# Mutating a nanobody against a UBP-type domain-containing protein

Our target is a UBP-type domain-containing protein: MTQPRWRAEPVDGHQPVCTHQPGLPEPVSVAAATECEDCVREGTSWVHLRRCLACQHVGCCDSSPQRHATSHWQAATHPVVASAEPGERWAWCYADEVLLVPAS

Our starting nanobody, numbered sequentially like the target, is: QVQLVESGGGVVQPGRSLRLSCAASGFTSSDIFAGWYRQAPGKQRELVAYIFDPANVIRYADSVKGRFTISRDNSKNTMYLQMNSLKPEDTAVYYCARIDNGGTIDWYWGQGTQVTVSS

The predicted pose of the binder on its target:
Amino acid sequence: MTQPRWRAEPVDGHQPVCTHQPGLPEPVSVAAATECEDCVREGTSWVHLRRCLACQHVGCCDSSPQRHATSHWQAATHPVVASAEPGERWAWCYADEVLLVPAS
Amino acid sequence: QVQLVESGGGVVQPGRSLRLSCAASGFTSSDIFAGWYRQAPGKQRELVAYIFDPANVIRYADSVKGRFTISRDNSKNTMYLQMNSLKPEDTAVYYCARIDNGGTIDWYWGQGTQVTVSS
């Protein structure tokens, strides 16, 4: 029996619901990244890096000019991205618009 | 020593504006969430607005939509709340809060700044 590895963090006093948690890798196993490959190819810059938890694509955050992580979600319909910044252990579900944090 | 410091509160007449600031210092990593909460006397603290990275997601409580604007200036490590068309029901102590990116989910809170809207 598999317990959820992630939980939706309530930031507004309501317990949010995310239906995309099953099958996500454990938070500790999410690797950091050093570059957005799409940015390197296009000659653009990134602010922060995000890692798709379905296929491991690394894209740039929405503070970046090209927003490659969001573009990946829209194209591949992989709804959950985690921070790929060193030492960060959180994820974001684009589809349900909720913050996911380690369950324990 | 990590610290969040609010400023910009005060007493104003209905219909006027205030801009709150939240200066962050002492943090060794960036935030993933930064937001404004408020607590009126005898009431529970409620969310007013927040900014959430990764997508610059911005959300507002229904009671403030269209009147309040949250923003931040990362070069100054400061978050703002522009409060327009203030109403007496906006009277509260306003707190800034953040969730740090430092490996565990830790909430940090400021000391609060009083906003009073009365004639």

Every structure and every change in binding here is computed by a model, not measured.

## S30R, I32L and F33Y

We begin with three CDR1 mutations. Binder S30 grazes target H48 and E88, I32 rests on target W90 and L99, and F33 lies against target V11.

The bottom line on this trio is poorer predicted binding. The model cannot place the variant reliably, and we cannot say which mutation is responsible.

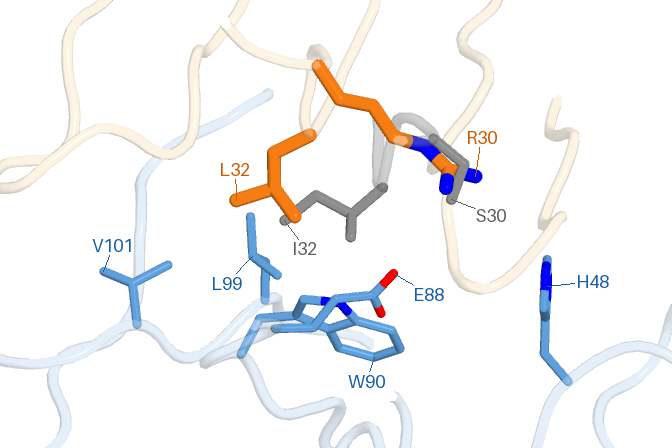
I32L and S30R, with old side chains gray and new ones orange, near target H48, E88, W90 and L99 in blue. Here and below, any dashes link polar atoms that lie close in one sampled model; only those that persist from model to model count as bonds in the text.

## W107R

Back on the starting design, W107 in CDR3 hydrogen-bonds to target E9 and leans on target V11. Due to W107R, the predicted interaction is undermined. No dependable pose emerges, but arginine may be a poor substitute for a broad ring against valine.

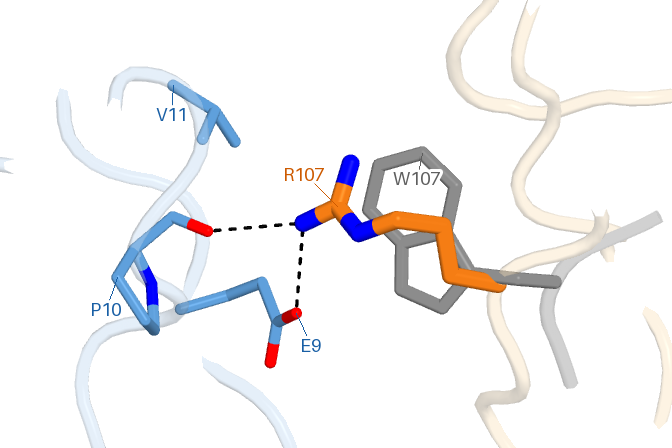
W107R with target E9, P10 and V11.

## P54A, N56D and V57S

Now to CDR2, where P54 touches target W90 and W92, N56 skims target D62 and S63, and V57 meets target W92. Benchmarked against the running best, the triple variant ranks about equally for predicted binding.

A54 keeps only W90, and S57 has no lasting contact, while D56 touches D62 and forms a salt bridge with target R67. The new charge pair may offset the lost packing.

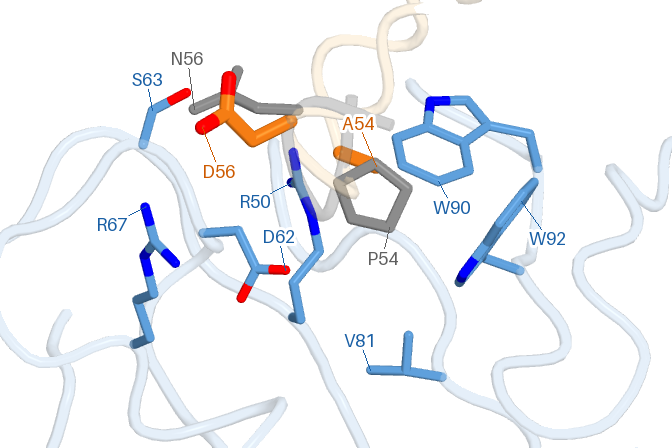
P54A and N56D with target D62, R67, W90 and W92.

## S30E

Next, binder S30, at the fringe of target H48 and E88, becomes glutamate. The bottom line is that predicted binding is essentially unaffected. E30 only brushes H48, apparently adding little, so we keep the starting design.

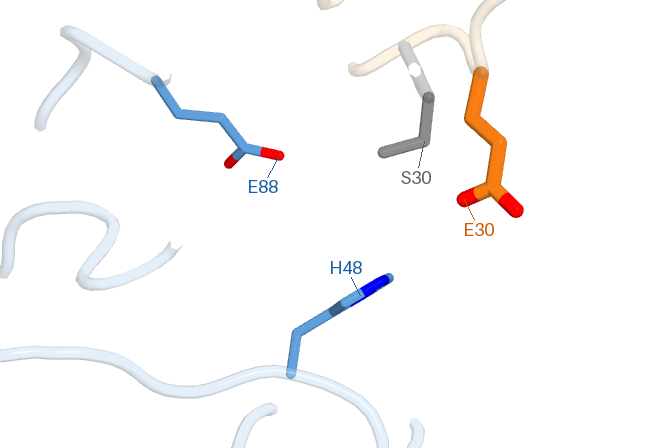
S30E with target H48 and E88.

## A55G

A55 in CDR2 hardly reaches target D62 and Y94, and glycine removes its methyl group. Due to A55G, the modelled interaction is reinforced, and this becomes the running best.

The G55 backbone hydrogen-bonds to D62, while binder F52 picks up target V11 and binder V57 picks up target E97. Glycine allows backbone angles that alanine disfavors, which may let the loop settle closer.

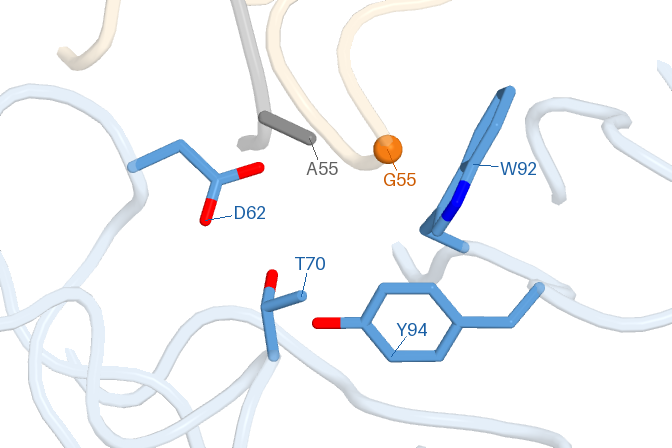
A55G with target D62, T70, W92 and Y94.

## V57R

Binder V57, now against target W92 and E97, becomes arginine. Set against the running best, this variant ranks far lower for predicted binding.

We might have expected a salt bridge with E97, but the model finds no convincing arrangement. Perhaps the long, charged chain cannot fit where compact valine sits.

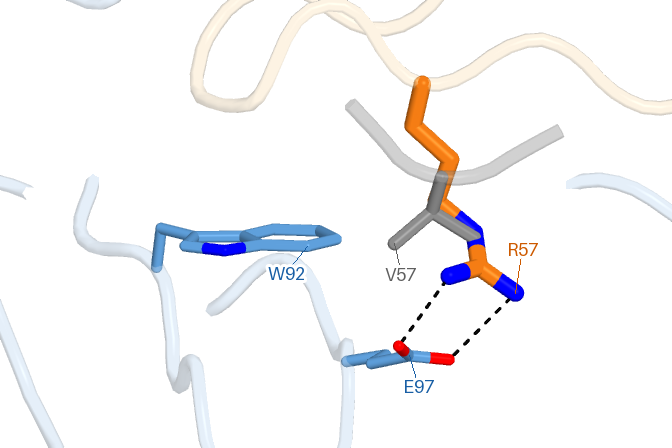
V57R with target W92 and E97.

## F33L, P54W and G103S

Here all three loops change. Binder F33 touches target V11, P54 lies on target W90 and W92, and G103 shares a backbone hydrogen bond with target G87. The net result is weaker predicted binding.

L33 keeps V11, but W54 leaves the tryptophans for target H48, and S103 loses G87. Although binder F52 gains W90, the contacts that came with A55G disappear. The bulky W54 may displace CDR2, though we cannot separate the three mutations.

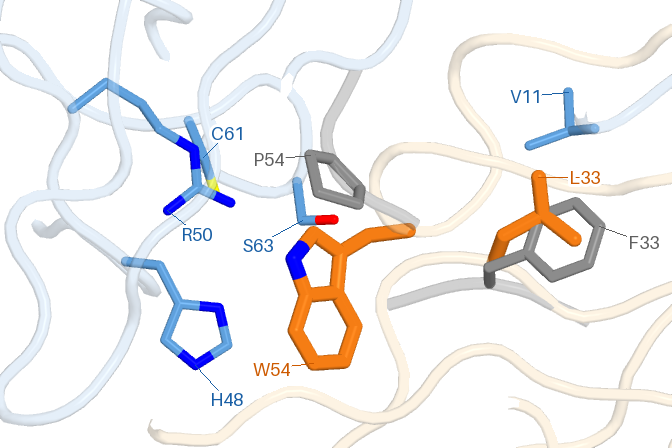
P54W and F33L, with the old binder laid onto the new pose, near target V11, H48 and R50.

## W107R alongside G55

W107R comes up again, now with G55 present, and again replaces a ring that contacts target E9 and V11. With this mutation, the computed interaction is weakened.

This time we can see a pose: R107 forms a salt bridge with E9 and hydrogen-bonds to the backbone of target P10, but leaves V11. Those polar contacts apparently do not repay the lost hydrophobic packing.

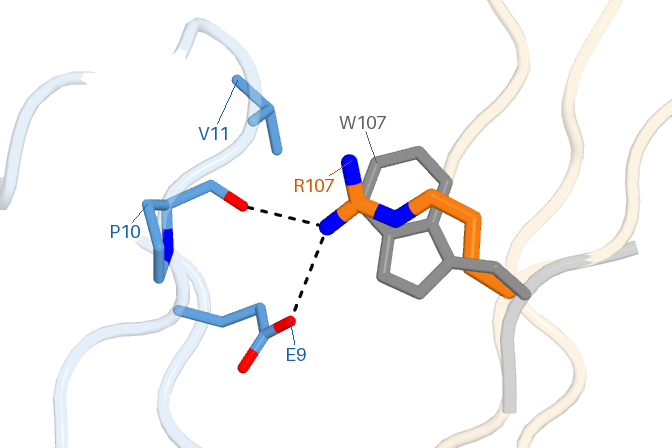
W107R beside target E9, P10 and V11.

## N101W

N101 in CDR3 lies against target E88 and W90, and becomes tryptophan. Compared with the running best, the variant ranks far higher for predicted binding, so we carry W101 forward with G55.

The new residue spreads across target G87, E88, R89, W90 and P102 and hydrogen-bonds to the G87 backbone. Binder I99 also reaches target L99. Broader packing may contribute, as may simply being rid of asparagine.

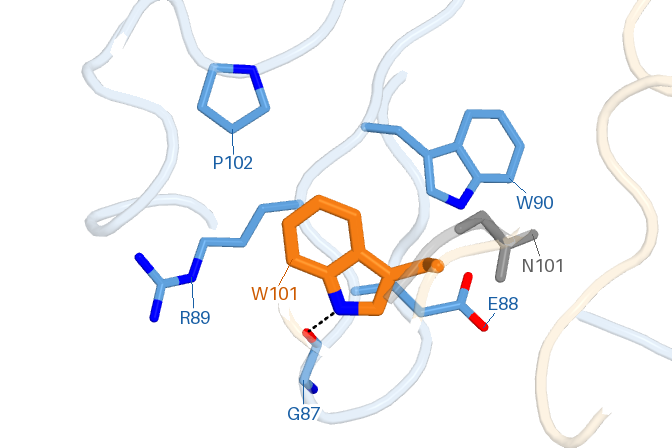
N101W with target G87, E88, R89, W90 and P102.

## F52L

F52 in CDR2 spans target V11, W92 and L99, and leucine keeps the position hydrophobic. The bottom line on F52L is much poorer predicted binding.

L52 holds only W92, and binder I99 loses target L99. It seems to take the reach and flat face of the ring to tie this patch together.

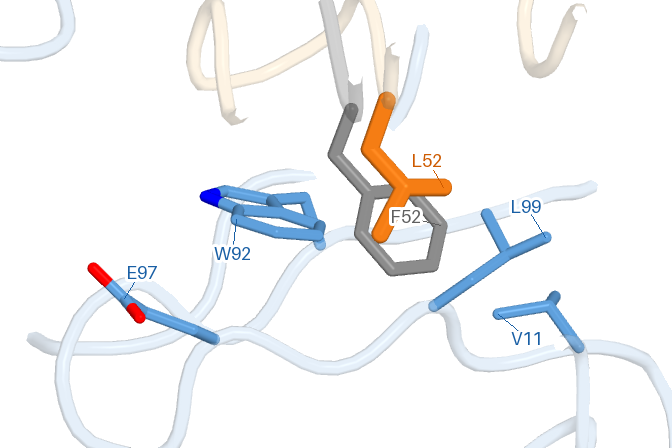
F52L with target V11, W92 and L99.

## W107Y

Binder W107, the partner of target E9 and V11, now becomes another aromatic hydrogen-bond donor. Due to W107Y, the predicted interaction is severely undermined.

Y107 keeps the E9 bond but loses V11. Binder Y50 also loses V11 and binder I99 loses target L99, though binder D53 gains a hydrogen bond to target S63. As with arginine, satisfying E9 appears insufficient without covering V11.

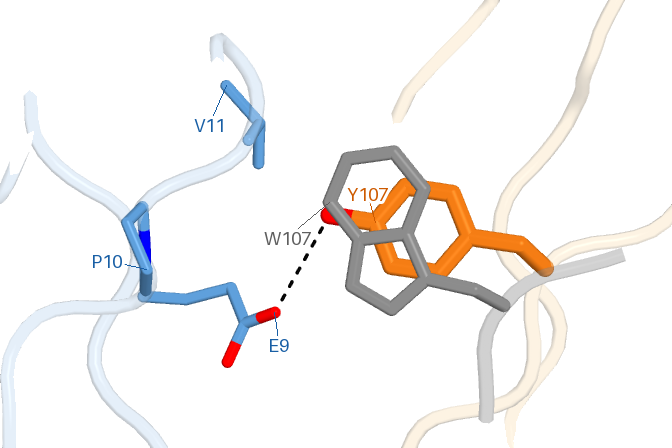
W107Y with target E9, P10 and V11.

## W101E

What happens if binder W101, lying across target G87 through W90 and P102, becomes glutamate? Benchmarked against the running best, the variant ranks about level for predicted binding, and W101 stays.

E101 touches R89 and W90 and hydrogen-bonds to the R89 backbone. Binder G103 regains its backbone bond with G87, and binder I105 meets target E9. Together these may compensate for the ring.

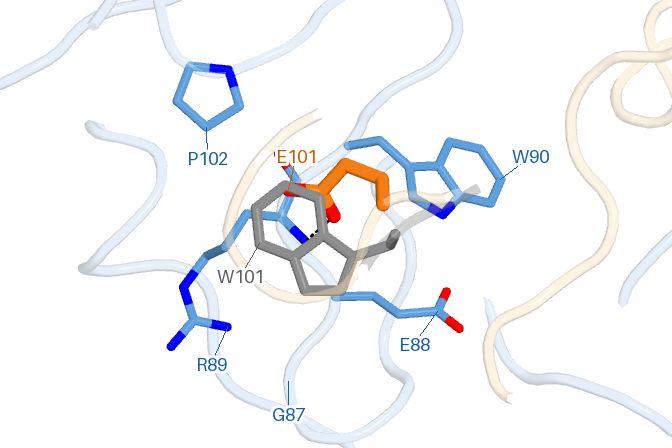
W101E with target G87, R89, W90 and P102.

## W101L

The same tryptophan, on the same target loop, now becomes leucine. The upshot is little change in predicted binding, so again we keep W101.

L101 sits on target W90 and L99, and binder I105 gains target E9, while binder S30, I32 and P54 lose some packing. Three quite different residues thus outperform asparagine in the model, and the contacts do not fully explain why.

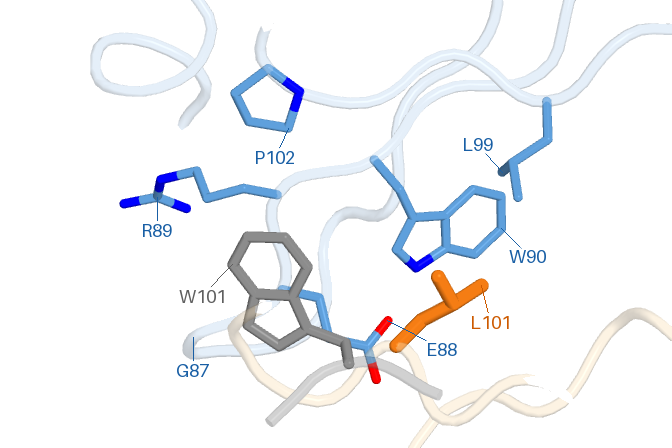
W101L with target E88, W90, L99 and P102.

## S30P

In the running best, binder S30 touches target H48 and hydrogen-bonds to target E88 through both backbone and side chain. With S30P, the modelled interaction is largely undisturbed, and serine stays.

Proline keeps H48 but loses the bonds to E88. They may be worth little, since water can satisfy the same groups.

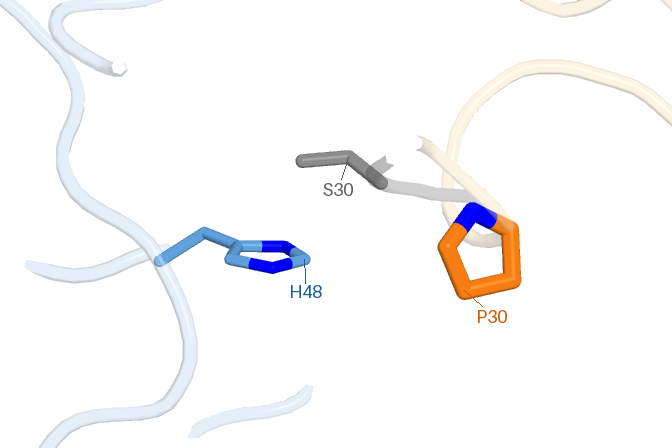
S30P, with the old binder laid onto the new pose, beside target H48.

## S30E, I32L and D53T

This variant changes binder S30, on target H48 and E88, together with I32, on target W90 and L99, and D53, which just grazes target D62. Against the running best, it ranks higher for predicted binding, and we keep all three mutations.

E30 touches and hydrogen-bonds to H48 and forms a salt bridge with target R50. L32 keeps the same partners, and T53 has no persistent contact. Binder L47 takes over from Y50 on target V11, and binder G55 loses its bond to D62. The salt bridge is a tempting explanation, but S30E alone was neutral in the starting design, so the credit belongs to the combination.

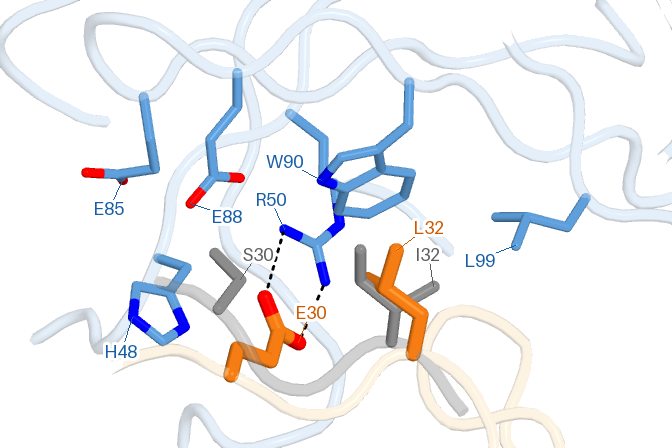
S30E and I32L with target H48, R50, E88, W90 and L99.

## R59S

R59 in CDR2 forms a salt bridge with target E97, and becomes serine. The bottom line on R59S is about the same predicted binding, so R59 remains. S59 makes no stable contact, which suggests that the bridge contributes little.

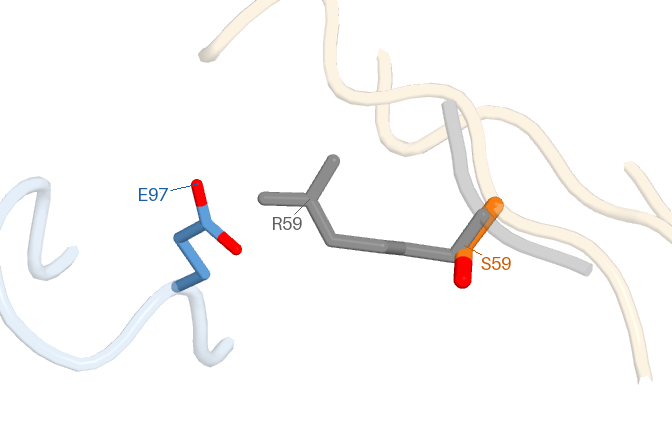
R59S with target E97.

## S30E, I32L, D53T, A55G and N101W together

Our overall best carries these five mutations. Its interface is confidently modelled, and its predicted binding is far better than that of the starting design.

Its sequence is: QVQLVESGGGVVQPGRSLRLSCAASGFTSEDLFAGWYRQAPGKQRELVAYIFTPGNVIRYADSVKGRFTISRDNSKNTMYLQMNSLKPEDTAVYYCARIDWGGTIDWYWGQGTQVTVSS

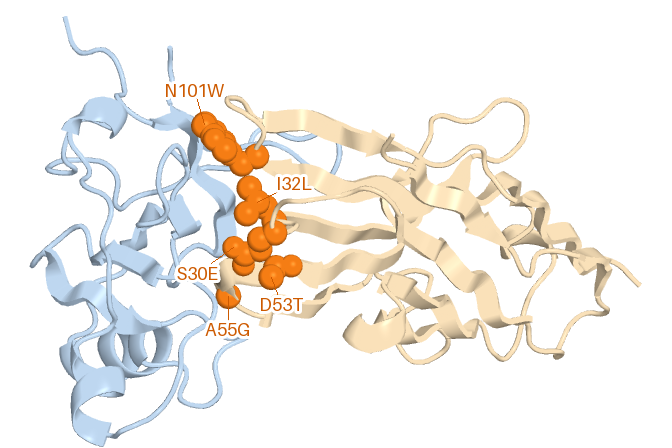
The whole final complex, with the target pale blue, the binder pale orange and the side chains that differ from the start as orange spheres.

So what does this target want? The predictions favor hydrophobic cover over target V11, W90, W92 and L99. Binder F52 and W107 make the clearest case, with a phenyl ring bridging the patch and an indole covering V11 while bonding to target E9. Binder L32, F33, P54 and V57 pack around them, and framework Y37 bonds to the V11 backbone.

The predictions also favor glycine at binder position 55, and tryptophan, glutamate or leucine over asparagine at 101. E30, L32 and T53 are favored as a set, while R59 appears dispensable. They argue against shrinking F52, replacing W107 with tyrosine or arginine, or putting arginine at 57. In these models, trading hydrophobic packing for a salt bridge at best breaks even.